An isoleucine on one strand of the target, lying under two phenylalanines of an antibody's heavy chain, marked this site on a DUF1828 domain-containing protein from Chitinilyticum. Polar and acidic strand residues lay nearby, along with loops and a helix. All structures here were predicted, and every effect on binding came from a calculation on the modelled interface, not from an experiment.

Target sequence: MHNDIELIFSPLQQKYTENDQTVEVCIYRLPDSGWTLEVVDQYNNSTIFDGEFESDQDAFDLFLSEIREQGIESFIGLAPGVVVH

Starting antibody Fv: VH: EVQLQESGPSLVKPSQTLSLTCSVTGDSKAIGMASWIRKFPGNKLEYMGYIRLLGRTQYHPSLKSRISITRDTSKNQHYLQLSSVTTEDTATYYCANFFQVYWGEGTLVTVSA VL: DIVLTQSPATLSVTPGDSVSLSCRASQSVRNRLHWYQQKSHESPRLLIKYASTLASGIPSRFSGSGSGTDFTLSINSVETEDFGMYFCQQHLSNPYTFGGGTKLEIK

The two are predicted to dock like this:
Amino acid sequence: MHNDIELIFSPLQQKYTENDQTVEVCIYRLPDSGWTLEVVDQYNNSTIFDGEFESDQDAFDLFLSEIREQGIESFIGLAPGVVVH
Amino acid sequence: EVQLQESGPSLVKPSQTLSLTCSVTGDSKAIGMASWIRKFPGNKLEYMGYIRLLGRTQYHPSLKSRISITRDTSKNQHYLQLSSVTTEDTATYYCANFFQVYWGEGTLVTVSA
Amino acid sequence: DIVLTQSPATLSVTPGDSVSLSCRASQSVRNRLHWYQQKSHESPRLLIKYASTLASGIPSRFSGSGSGTDFTLSINSVETEDFGMYFCQQHLSNPYTFGGGTKLEIK
């Protein structure tokens, strides 16, 4: 799928699995911005961290810190298809 | 500083497609990603969905079959399309930046025969 | 869906009073709970993010507390410009949901 914005992706971007749950760790920037950390769960819910990181390693280190302190479950929301009511 | 402004028709007939435009000024992230929220009569707010810088979207499950959120960054615009509208889609429609710090003024859309 | 229940529905106060508004979630939203103000004929304005962090430009008389399922927005010494609607929103799980609102009105 073609993105109409030119993004610069970090080689640290990856899928991360713990306790049989997988998140997509997205680390990217625009040419004129710092790095953005976005964590996407298996249900396509996004956690986007406020602000920008000076380096891609700082973004990944924050992700690892959140995993250590809160567990991968902290990024996991409700499954798609749960109907209101 | 980010500024957003919604535009589009104020009246749409049932079964038609509601199409709205959000014009954005501000930083590069605000141009590339935004949210759409609507407020029904009676003050109920509904988060409809968003588009990310990566180009992926996330939609409210009840709207997923009828909604499309797109962008044209060369025009500094985001778009909402909601197909097969009914009178229950009558609401004030807002665009907001991704972190919902800045909201557009909102535009009332009435769905009526 | 995660349901957010706000109480009371209406709160009538005199300027200078201090008030607390409640938001309760049907399941834990951890700290992914935000508070918005909407005055008549205006767009919503972010007041509190992540349960307790004051948004930029918001007066310090506003504060937020709570985690998990029980959250409170406090206004210390209500001013005349504070009257309007207050909504909580969870941003943990799609669909992201809002509470039904609390109307803060002059007594």

Residues were numbered sequentially along each chain, not by an antibody scheme. Each candidate was made from, and compared with, the best design so far, called the reference.

The first candidate, heavy-chain Q100G with light-chain R30F, ranked higher than the start. In CDR-L1, R30 had only grazed target E73 and S74, whereas the phenylalanine packed against both, plausibly because a flat ring suited this helix surface. Heavy-chain position 100 made no steady contact in either form. Credit could not be divided, and both changes entered the reference.

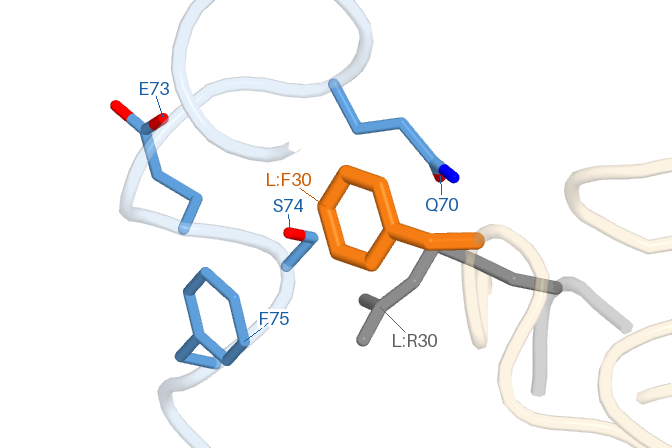
Light-chain R30F beside target Q70, E73, S74 and F75, with the old side chain gray, the new one orange and the target's residues blue. In every panel, a dashed line is a polar contact in that particular model; the text counts only contacts that most of the models share.

Heavy-chain L53I with light-chain R32F ranked far lower, and the pair was dropped. L53 had rested on target Y28, while R32 had formed a salt bridge with target E66 and hydrogen bonds to S74. A phenylalanine could supply neither polar interaction, but the complex could not be modelled with confidence, so the cause stayed uncertain.

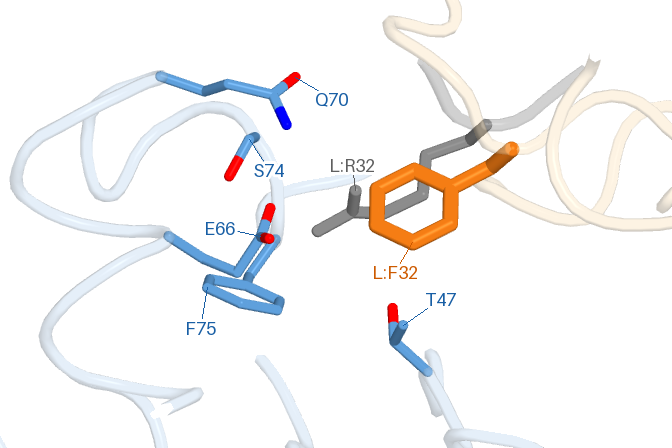
Light-chain R32F with target T47, E66, Q70, S74 and F75.

Heavy-chain R52K, in CDR-H2, left the ranking about level and was not kept. Lysine preserved the salt bridge to target E38 and the hydrogen bond to S46, though it lost arginine's contacts with V40 and N44. This suggested that the positive charge mattered more than those extra contacts.

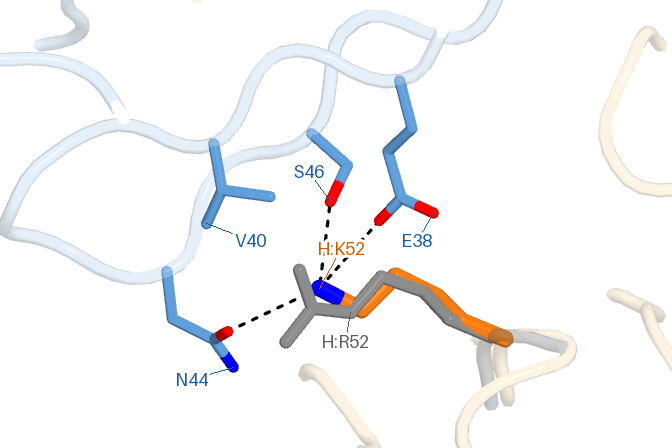
Heavy-chain R52K with target E38, V40, N44 and S46.

With heavy-chain L54I and light-chain H91S, the modelled interaction got stronger, and both were retained. The isoleucine still lay against target L7 and Y28 but no longer reached F9 or C26. Light-chain H91 had brushed target S46, and the serine made no lasting contact. The contacts did not explain the gain.

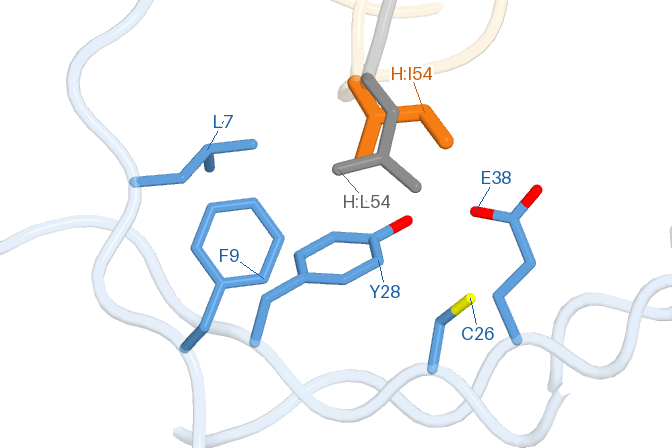
Heavy-chain L54I with target L7, F9, C26, Y28 and E38.

Heavy-chain R52H plus Q58E was computed to be unfavorable and was set aside. Histidine hydrogen-bonded to target E38 but lost the salt bridge and the bonds to N44 and S46. Glutamate, which lacks glutamine's amide donor, gave up the bonds to the backbone of target Y43 and N44. Heavy-chain R56 paired with E38 instead, apparently without making up the loss.

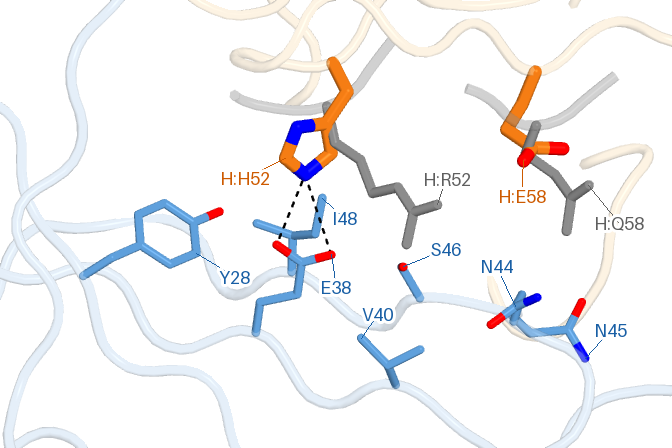
Heavy-chain R52H and Q58E near target E38, N44, S46 and I48.

The predicted effect of light-chain Q27W was positive, and it joined the reference. Glutamine had packed on target L78 alone, while tryptophan covered both L78 and V84, a broad ring probably suiting these nonpolar loop residues. Light-chain D1 also gained a backbone hydrogen bond to target V82, and heavy-chain T73 gained contact with target D4.

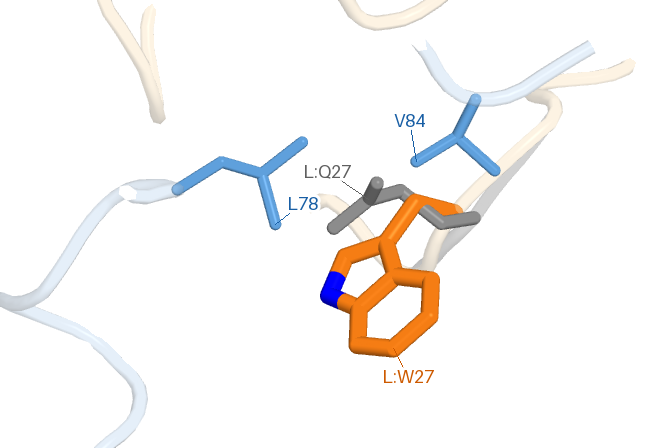
Light-chain Q27W with target L78 and V84.

Heavy-chain Q58N together with light-chain L92F ranked higher, and both were carried forward. In CDR-L3, the phenylalanine extended leucine's contact with target S74 to I76 and G77. The shorter heavy-chain asparagine kept the bond to the backbone of target N44 but not Y43. Wider packing by the ring was a plausible cause, though neither change was tested alone.

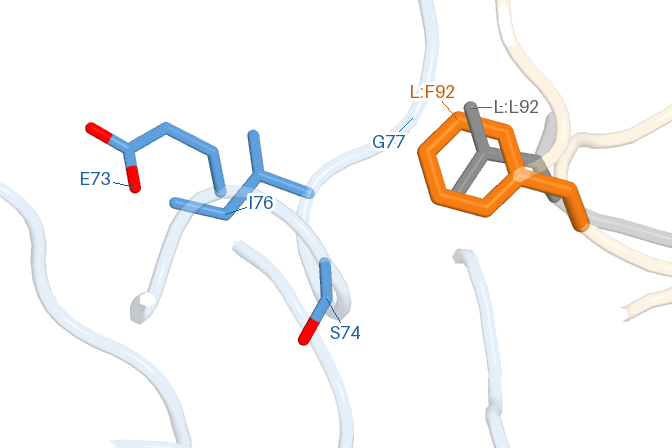
Light-chain L92F with target E73, S74, I76 and G77.

Light-chain R32K made little predicted difference, so the reference kept its arginine. Both side chains donated a hydrogen bond to the backbone of target S74, and lysine's added packing on T47 brought no evident benefit.

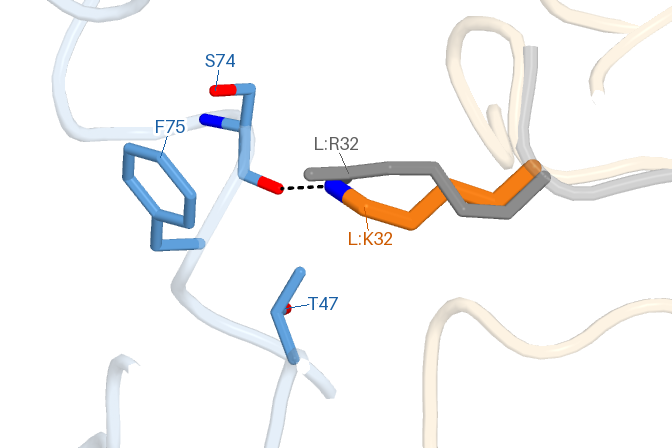
Light-chain R32K with target T47, S74 and F75.

A candidate with heavy-chain G32T, L53G, F98W and F99S ranked lower and was discarded. T32 found new contact with target L30, and W98 stayed on I48. However, glycine removed most of L53's packing on target L7 and Y28, and serine lost F99's hold on I48, F49 and D50. Stripping those two nonpolar side chains probably outweighed the addition.

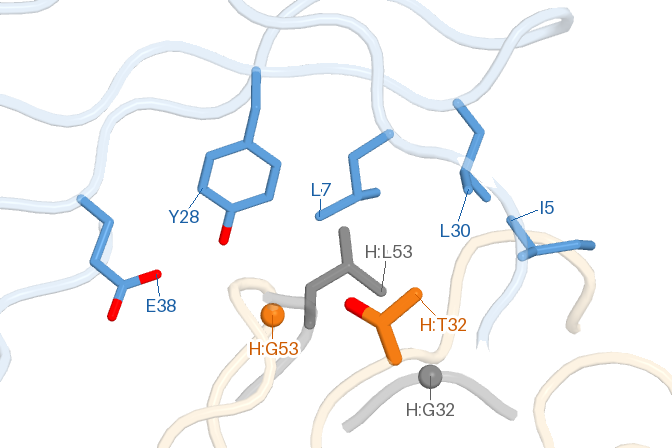
Heavy-chain L53G and G32T with target I5, L7, Y28, L30 and E38.

The modelled interaction got weaker with heavy-chain F99L and light-chain N94I, and neither was kept. Leucine only skimmed target D50, where the CDR-H3 ring had spanned I48 to D50. The light-chain isoleucine kept a backbone bond to target N45 and packed against it, but lost asparagine's side-chain bonds to N44 and N45. Either loss could have been responsible.

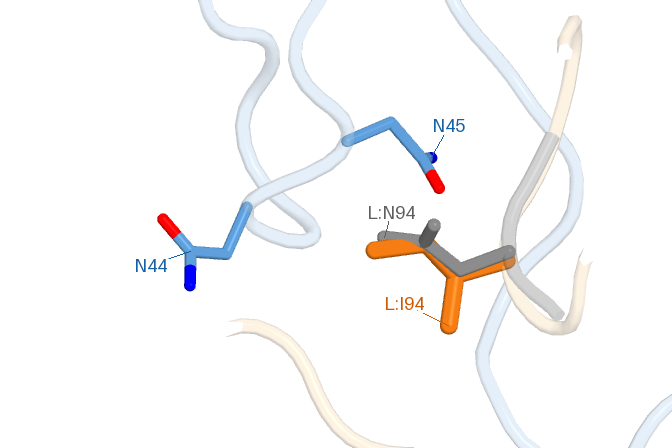
Light-chain N94I with target N44 and N45.

Heavy-chain I31A with light-chain R32K was computed to be roughly neutral, and the reference stood. Heavy-chain position 31 had no steady contact before or after. The lysine again bonded to the backbone of target S74 and lay against T47.

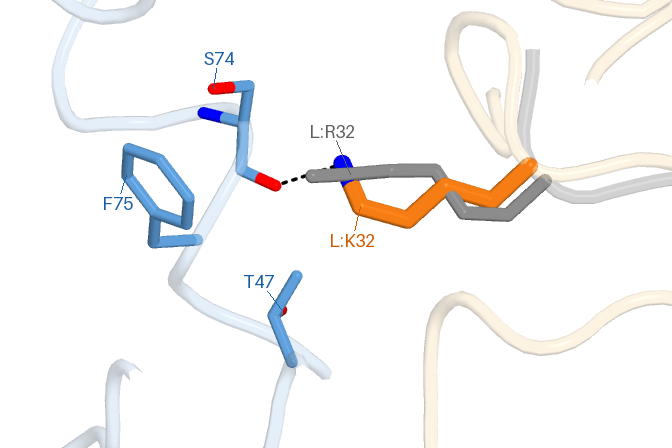
Light-chain R32K, made alongside heavy-chain I31A, with target T47, S74 and F75.

For heavy-chain S28A with light-chain R32K, the ranking was essentially unchanged, and the pair was not adopted. S28 had no steady partner in the reference, and alanine merely brushed target L30. The lysine hydrogen-bonded to target T47 as well as the S74 backbone, with no clear predicted gain.

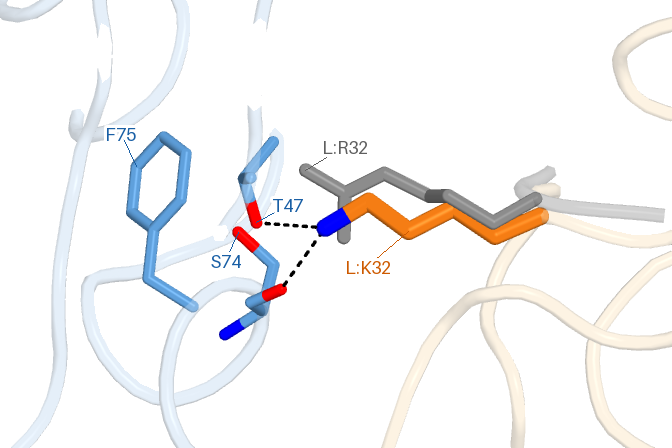
Light-chain R32K, made alongside heavy-chain S28A, with target T47, S74 and F75.

Heavy-chain F98N and light-chain S93P had a strongly negative predicted effect and were dropped. Asparagine lay against target D50 instead of I48, and neighboring heavy-chain F99 lost contact with target F49. Proline packed on target G77 and L78 but could not donate serine's hydrogen bond to the L78 backbone. Both nonpolar cover and a polar anchor had gone, and either may have mattered.

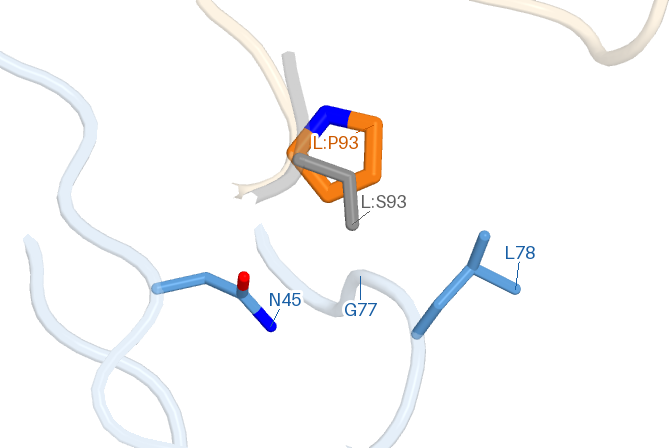
Light-chain S93P with target N45, G77 and L78.

Heavy-chain G55Y with light-chain Y96L ranked about the same as the reference, which stayed in place. Despite its size, the new tyrosine only grazed target N3, much as glycine had. Leucine lost Y96's hydrogen bond to the backbone of target S46, so that bond was either dispensable or offset elsewhere.

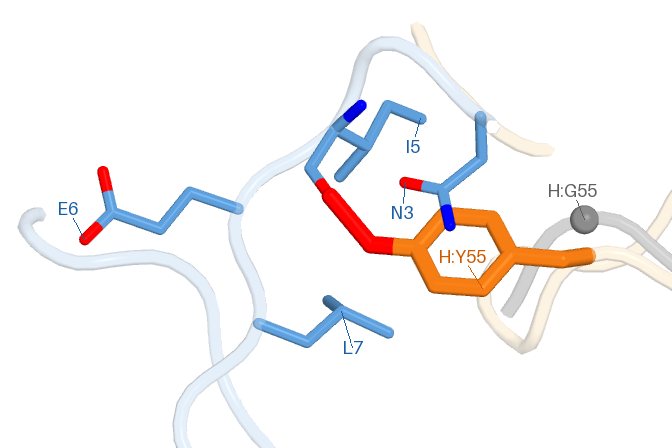
Heavy-chain G55Y with target N3, I5, E6 and L7.

Heavy-chain R52L combined with F98Q was computed to be unfavorable and went no further. Leucine packed on target E38 and I48 but could replace neither the E38 salt bridge nor the N44 hydrogen bond. Glutamine lost F98's contact with target I48. A nonpolar group beside a carboxylate and a polar group in place of a packing ring both looked like poor matches.

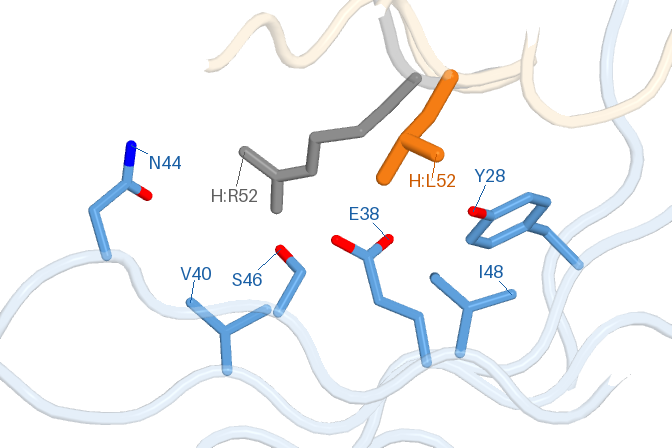
Heavy-chain R52L near target E38, N44, S46 and I48.

With heavy-chain F99Y and light-chain S93V, the modelled interaction got much weaker, and the reference was retained. Tyrosine touched target D50 but no longer I48 or F49, perhaps because its hydroxyl forced the ring to shift. Valine, like proline before it, packed on target G77 and L78 without bonding to the L78 backbone. The two effects could not be separated.

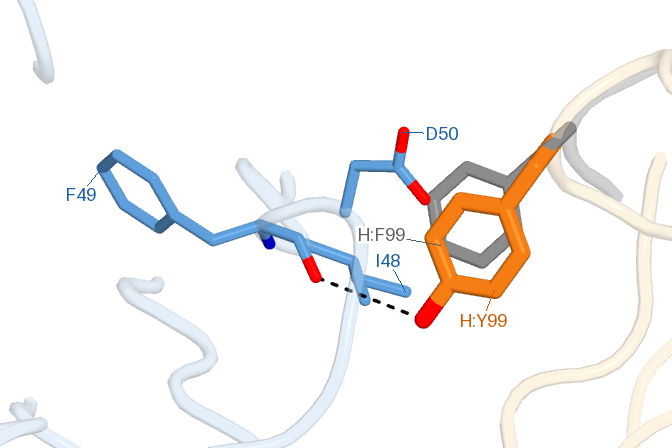
Heavy-chain F99Y with target I48, F49 and D50.

Heavy-chain A34I with light-chain N31S, R32K and Y50M ranked higher, and all four entered the reference. K32 hydrogen-bonded to target T47 and the S74 backbone, while M50 gave up tyrosine's glancing contact with target I48 and D50. Heavy-chain position 34 and light-chain position 31 had no steady target contact in either form. Since R32K alone had been neutral, the gain presumably involved the other changes, but the contacts did not show how.

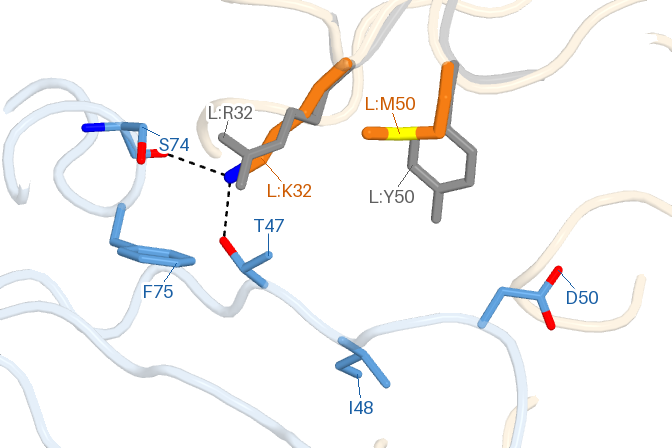
Light-chain R32K and Y50M with target T47, I48, D50, S74 and F75.

The predicted effect of heavy-chain R52T with F98Q was negative, and both were discarded. Threonine packed on target I48 but lost arginine's contacts with E38, N44 and S46. Glutamine this time touched I48 and bonded to its backbone, yet heavy-chain F99 came away from target I48 and F49. The missing charge and disturbed ring packing were both likely contributors.

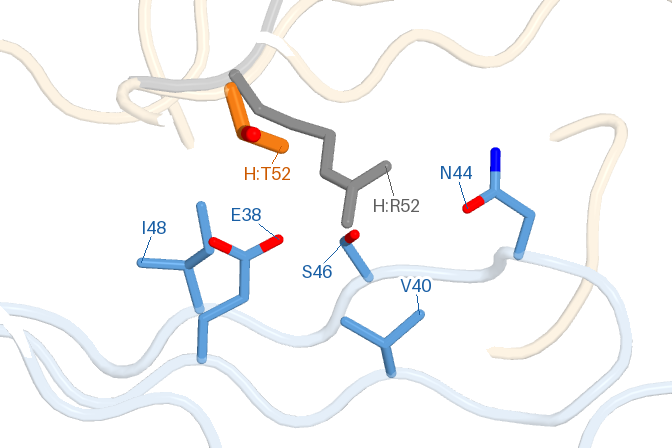
Heavy-chain R52T with target E38, V40, N44, S46 and I48.

The best design overall carried heavy-chain A34I, L54I, Q58N and Q100G, and light-chain Q27W, R30F, N31S, R32K, Y50M, H91S and L92F. It ranked far higher than the start, and its interface was predicted with confidence.

Final antibody Fv: VH: EVQLQESGPSLVKPSQTLSLTCSVTGDSKAIGMISWIRKFPGNKLEYMGYIRLIGRTNYHPSLKSRISITRDTSKNQHYLQLSSVTTEDTATYYCANFFGVYWGEGTLVTVSA VL: DIVLTQSPATLSVTPGDSVSLSCRASWSVFSKLHWYQQKSHESPRLLIKMASTLASGIPSRFSGSGSGTDFTLSINSVETEDFGMYFCQQSFSNPYTFGGGTKLEIK

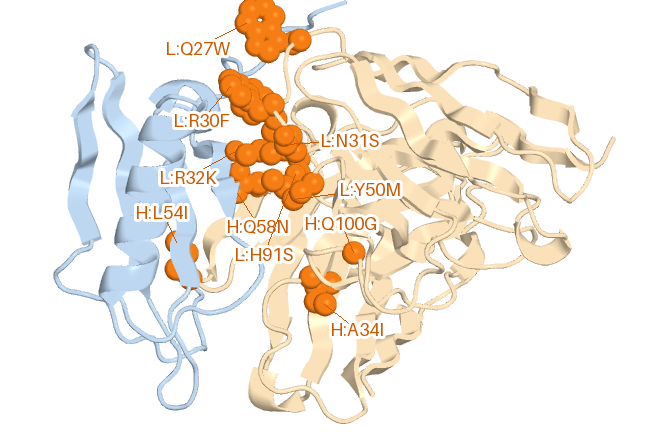
The final complex, with the target pale blue, the binder pale orange and side chains that differ from the start as orange spheres.

Taken together, the predictions favored phenylalanines at heavy-chain 98 and 99 over target I48 to D50, and arginine or lysine at heavy-chain 52 facing target E38. Aliphatic side chains at heavy-chain 53 and 54 covered target L7 and Y28. The light chain gained with aromatic rings: W27 on target L78 and V84, F30 on the helix around E73 and S74, and F92 on S74, I76 and G77. Of these three, only W27 was tested alone.

The favored designs also kept hydrogen-bond donors at heavy-chain 58 and light-chain 94 for target N44 and N45, a basic residue at light-chain 32 for the S74 backbone, and serine at light-chain 93 for the L78 backbone. The predictions argued against removing the charge at heavy-chain 52, replacing either CDR-H3 phenylalanine with a smaller or more polar residue, and trading those donors for nonpolar or acidic groups. Each of these cautions rested on candidates with several changes, so the share due to any one position remained an inference.